Side-chain swaps in a minibinder against a RES domain protein

The surface covered by the binder ran along a helix near the start of the target's chain, past a tryptophan, and onto neighboring loops and a second helix, where hydrophobic and charged side chains lay together. The target was a RES domain-containing protein from Pseudomonadota, and the binder was a minibinder of 77 residues. All structures and binding outcomes here were computed, not measured.

The target sequence: MGRLLDCTMLWAENICYAGSGARSEENRASGFRPAFCDSATGVVYASCFADGRPAPFHLLDGLPDELVVARAPGGRVCAVKPSVVSGFVRERRFFTRDQAAAWMSEPALH

The starting binder: SPIKIKIKLETVSGEIVVFNIEIKSEYQILELIYLLEPAKVKYIDIENFKKLIEVTKNKEEKSKLKKLLKVLEAQQQ

The binder's first two strands lay against target Thr8, Trp11, Ala12 and Ile15, while its first helix reached across to Glu25, Phe57 and Cys78. Each trial made a swap in the best design so far, called the reference, and was compared with it.

Trial 1 changed Leu30 to Glu in the binder's first helix, where the leucine rested against target Phe57. The swap was predicted to be neutral and was not kept. Glutamate still met Phe57, and new polar contacts appeared elsewhere, including a salt bridge from binder Glu37 to target Arg76. These may have offset the loss of a hydrophobic side chain.

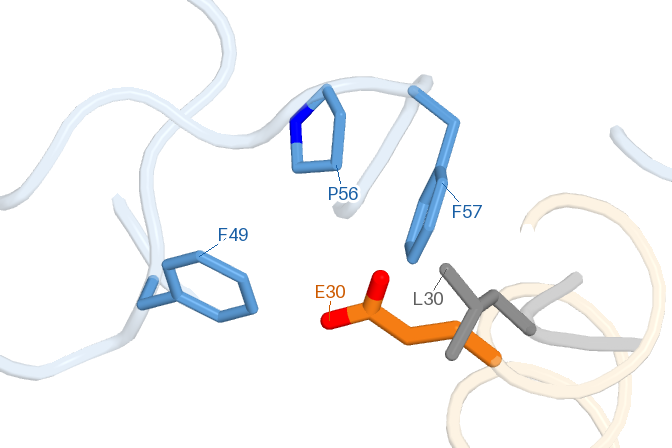
Binder Leu30 to Glu, with the old side chain in gray, the new one in orange, and target Phe49, Pro56 and Phe57 in blue. Here and below, any dashes link polar atoms that lie close in one sampled model; the text goes by what most predictions agree on, which may be fewer bonds.

Trial 2 changed Gln75 to Glu in the binder's third helix, at a position with no lasting contact with the target. The calculation was indifferent, and the reference stood. The glutamate also stayed clear of the target, which probably explains the result.

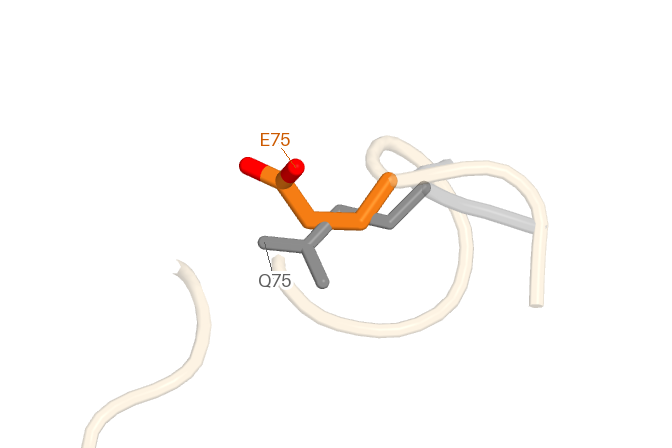
Binder Gln75 to Glu, with no target residue near enough to draw.

Trial 3 returned to the binder's first helix with Glu37 to Asp, shortening a side chain that lay against target Cys78. This too was predicted to be neutral and was set aside. Aspartate only grazed target Arg76 and Cys78, suggesting that close packing mattered little here while the negative charge remained.

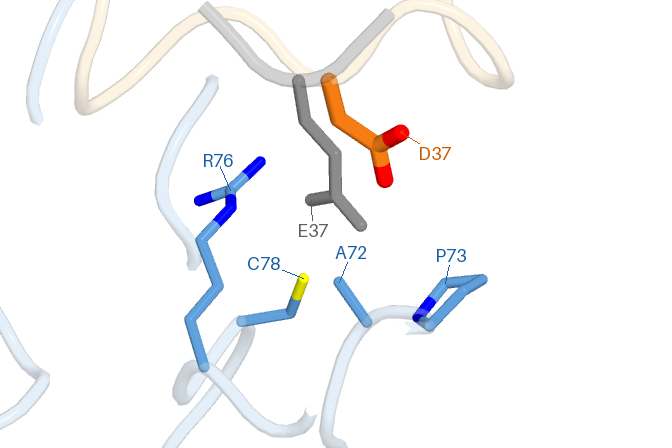
Binder Glu37 to Asp, with target Ala72, Pro73, Arg76 and Cys78.

In trial 4 the swap was Glu10 to Thr, in the binder's first strand, where the residue's backbone formed a hydrogen bond with target Thr8. The calculation disfavored it. The variant could not be placed reliably on the target, so its contacts offered no explanation.

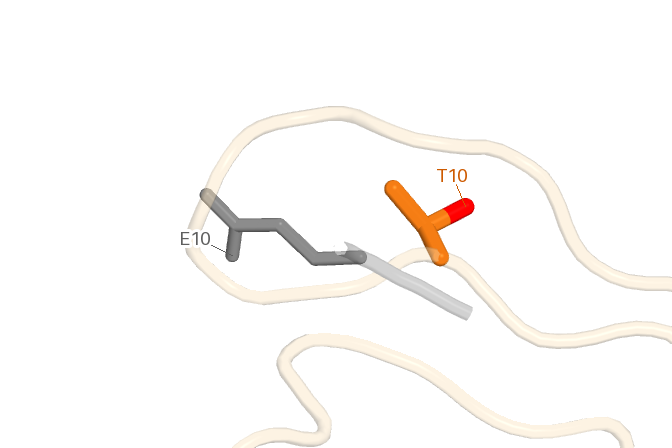
Binder Glu10 to Thr, laid onto the earlier design's pose, with no target residue near enough to draw.

Trial 5 moved one place along that strand with Thr11 to Ser. The threonine had touched target Thr8. The swap was predicted to be beneficial, and this design became the reference. Serine touched both Thr8 and Met9 of the target, while binder Glu31 gained a hydrogen bond to target Asn14 and binder Leu35 reached target Leu59. Removing a methyl group may have let the binder settle more closely.

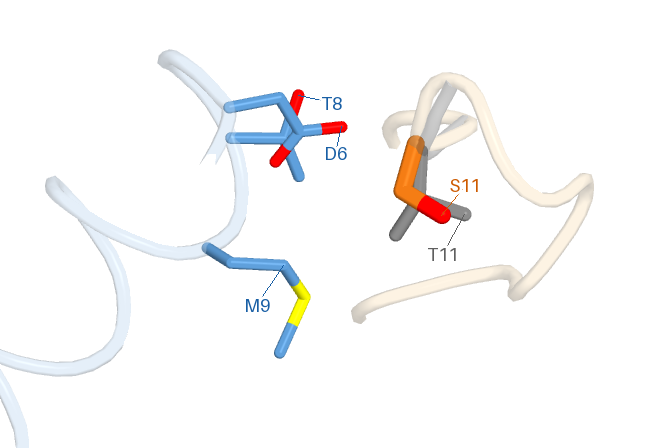
Binder Thr11 to Ser, with target Asp6, Thr8 and Met9.

Trial 6 changed Gln28 to Gly in the binder's first helix. In the new reference, this glutamine hydrogen-bonded to target Glu25. The change was predicted to be deleterious. Glycine made no stable contact, and binder Ile7 lost its hold on target Trp11. The missing hydrogen bond and glycine's tendency to destabilize helices were both plausible causes.

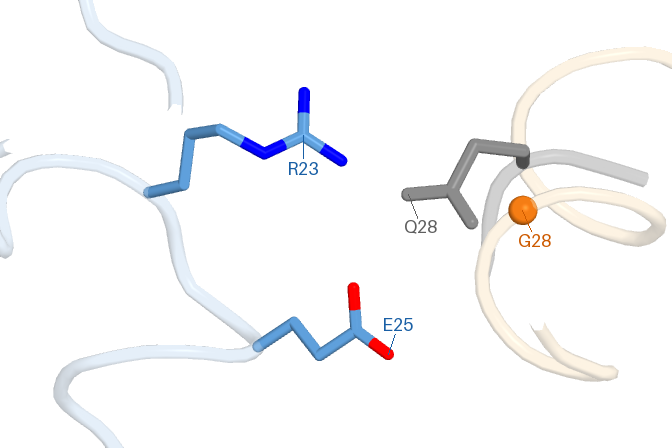
Binder Gln28 to Gly, with target Arg23 and Glu25.

Trial 7 reversed a binder charge with Glu37 to Lys, at a point when the glutamate lay against target Cys7 and Cys78. This was disfavored by the calculation. Lysine only brushed target Arg76. Since aspartate had also given up packing without a predicted cost, the likelier problem was a positive charge beside that arginine.

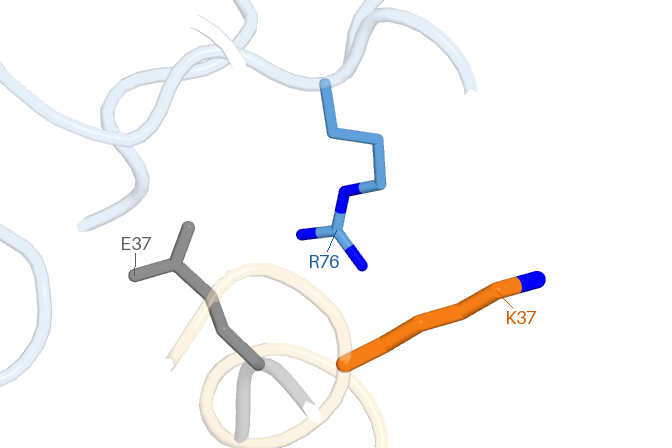
Binder Glu37 to Lys, with the old binder laid onto the new pose beside target Arg76.

Trial 8 changed Tyr27 to Lys, early in the binder's first helix, where the ring sat among target Ser24, Glu25, Pro56 and Phe57. The swap was predicted to be strongly deleterious. No dependable pose emerged, so the new contacts were unknown, but a flexible, charged chain was presumably a poor substitute for a broad aromatic ring.

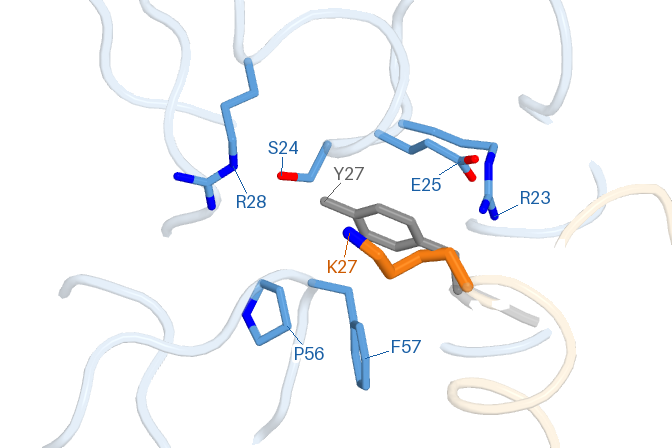
Binder Tyr27 to Lys, with target Arg23, Ser24, Glu25, Arg28, Pro56 and Phe57.

In trial 9, the binder loop just before that helix received Ser25 to Trp. The serine had made a hydrogen bond to target Glu25. The calculation disfavored the swap. For all its size, tryptophan hardly met Glu25, so a polar contact seemed to have been lost with little packing in return.

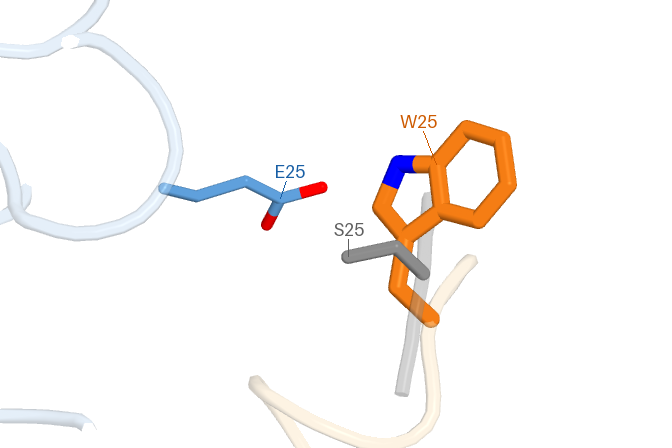
Binder Ser25 to Trp, with target Glu25.

Trial 10 tried binder Tyr27 to His, again replacing the ring that lay against target Ser24, Glu25, Pro56 and Phe57. It was predicted to be deleterious, though less severely than lysine. Histidine lost Pro56 but kept the other partners. Together, the two swaps suggested that a smaller ring could do only part of tyrosine's job, and a charged chain less still.

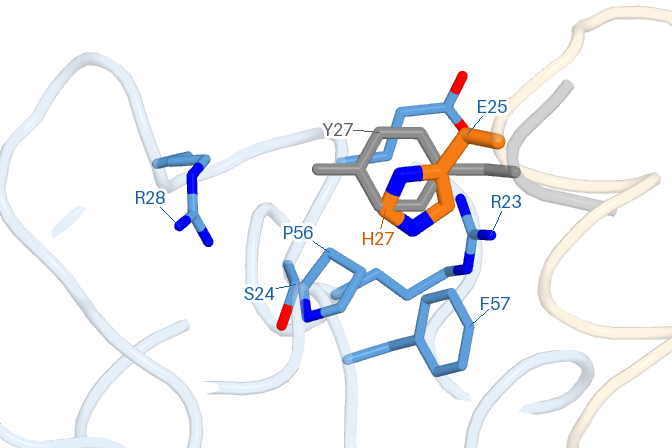
Binder Tyr27 to His, with target Arg23, Ser24, Glu25, Arg28, Pro56 and Phe57.

Trial 11 added a hydroxyl in the binder's second strand with Phe19 to Tyr. The phenylalanine had covered target Thr8, Trp11, Ala12 and Ile15. The calculation favored this swap, and it joined Ser11 in the reference. Tyrosine kept all those partners except Thr8. Binder Leu35 gained target Leu10 and Phe57, while binder Leu9 and Ser11 drew away from Thr8. The benefit may have come from this redistribution of packing, since the hydroxyl had no evident partner.

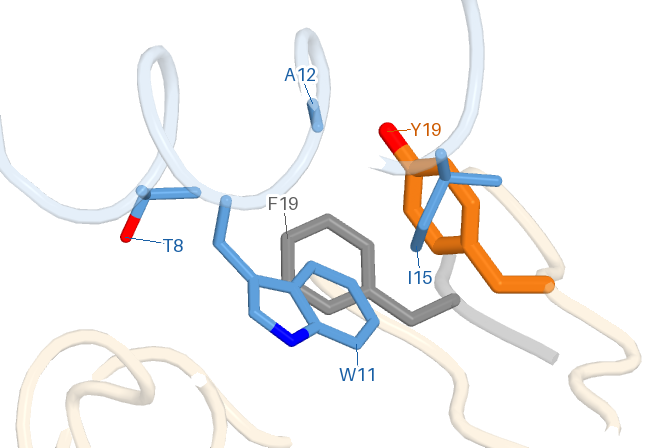
Binder Phe19 to Tyr, with target Thr8, Trp11, Ala12 and Ile15.

Trial 12 changed Leu35 to Phe in the binder's first helix, where leucine nestled among target Cys7, Leu10, Trp11 and Phe57. The calculation strongly disfavored it. Phenylalanine touched the same residues, but its neighbors rearranged: binder Tyr34 left target Phe49 and gained Asp61 and Arg76. The larger ring probably crowded a space that leucine already filled.

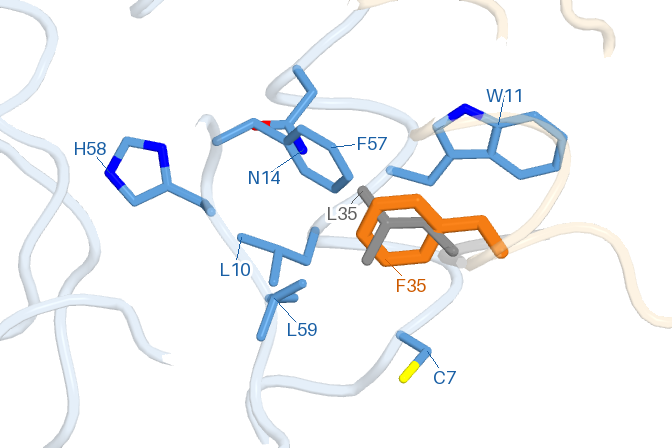
Binder Leu35 to Phe, with target Cys7, Leu10, Trp11, Asn14, Phe57, His58 and Leu59.

Trial 13 made the swap Pro38 to Val, farther along the same helix. The proline had no persistent contact with the target. Valine was predicted to be beneficial and was carried forward. It lay against target Cys7, Arg76 and Cys78, the binder's pose shifted, and binder Val12 gained a backbone hydrogen bond to target Asp6, although some packing on Trp11 was lost. Both the new hydrophobic contact and relief from proline's backbone constraints could have contributed.

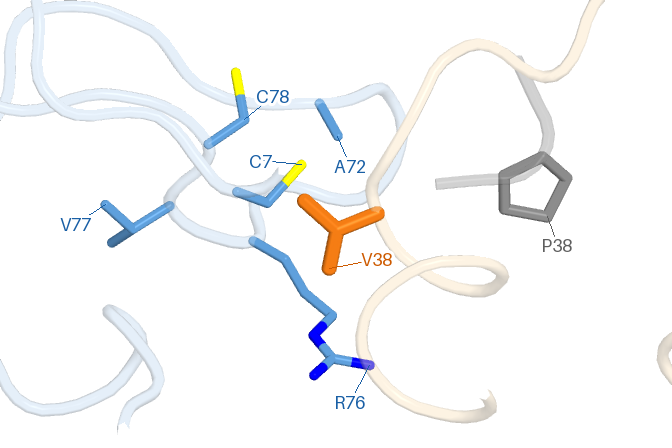
Binder Pro38 to Val, with the old binder laid onto the new pose beside target Cys7, Ala72, Arg76, Val77 and Cys78.

Trial 14 repeated binder Leu35 to Phe in this shifted pose, where leucine touched target Cys7, Thr8 and Trp11. It was again predicted to be deleterious, by a smaller margin. The ring kept Cys7 and Trp11, while binder Tyr34 lost its hydrogen bond to the backbone of target Leu60. In both settings, the extra bulk appeared to disturb the neighboring tyrosine.

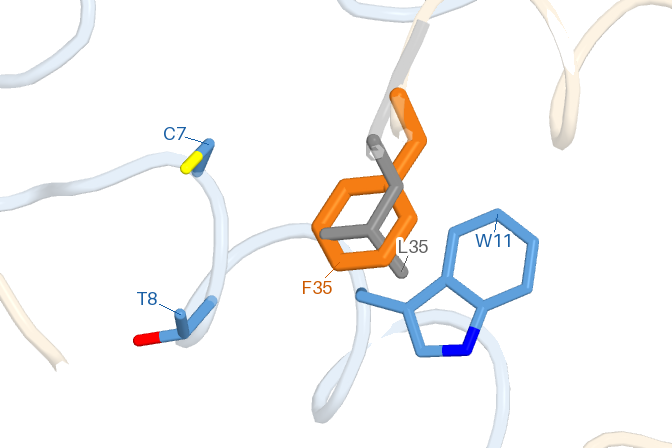
Binder Leu35 to Phe, with target Cys7, Thr8 and Trp11.

Trial 15 changed Leu9 to Asn in the binder's first strand, where leucine leaned on target Thr8. The predicted effect was neutral, so leucine stayed. Asparagine scarcely reached Thr8, but binder Ser11 and Val17 took up contact with it, perhaps making up the difference.

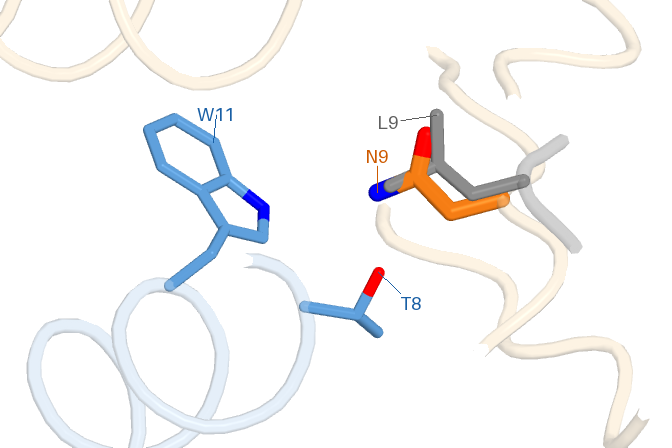
Binder Leu9 to Asn, with target Thr8 and Trp11.

Trial 16 changed binder Val38 to Tyr, enlarging the side chain that sat against target Cys7, Arg76 and Cys78. This was strongly disfavored by the calculation. Tyrosine kept those partners, reached target Ala72 and hydrogen-bonded to the backbone of Val77. Elsewhere, however, binder Glu31 lost target Trp11 and binder Leu35 lost target Thr8. The ring may have won its local contacts at the expense of the helix's overall fit.

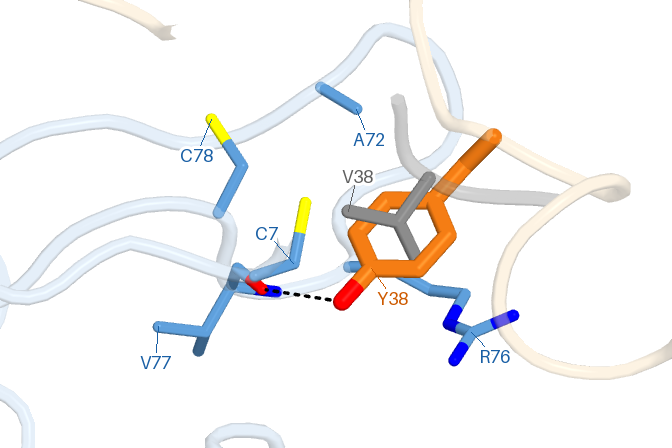
Binder Val38 to Tyr, with target Cys7, Ala72, Arg76, Val77 and Cys78.

The best design was therefore the one from trial 13, carrying Thr11 to Ser, Phe19 to Tyr and Pro38 to Val. The calculation strongly favored it over the start, and its interface was predicted with confidence.

The final binder: SPIKIKIKLESVSGEIVVYNIEIKSEYQILELIYLLEVAKVKYIDIENFKKLIEVTKNKEEKSKLKKLLKVLEAQQQ

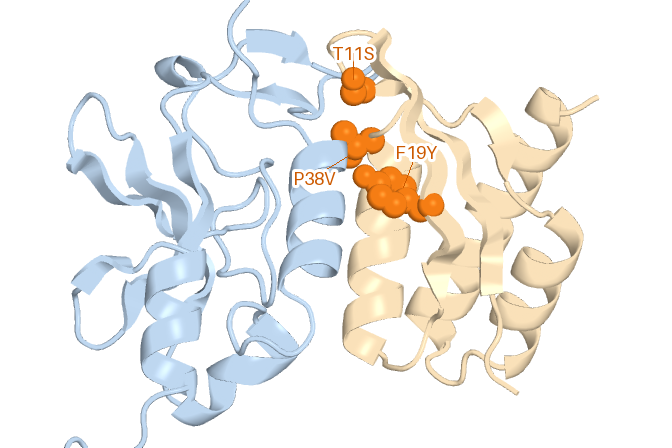
The whole final complex, with the target in pale blue, the binder in pale orange, and side chains that differ from the start as orange spheres.

What did this target want from a binder? The predictions favored an interface carried largely by the first helix. That meant a full-sized aromatic ring at binder position 27 against target Ser24, Glu25 and Pro56, leucine at 35 against Cys7 and Trp11, and a compact hydrophobic residue at 38 beside Cys7 and Cys78. On the strands, they preferred tyrosine at 19, over target Trp11 and Ile15, and a small serine at 11. Binder Glu31, paired with target Arg23, and binder Tyr34, against target Phe57 and Leu59, also belonged to the modelled interface, though neither was varied.

Around that core, the predictions favored keeping binder Ser25 and Gln28 as hydrogen-bond partners for target Glu25, and an acidic residue at 37 near target Arg76. Binder positions 9, 30 and 75 tolerated the polar swaps tried. The changes to avoid, by these calculations, were large aromatic rings at 25, 35 or 38, lysine or histidine at 27, glycine at 28, a positive charge at 37 and, for reasons that remained unclear, threonine at 10.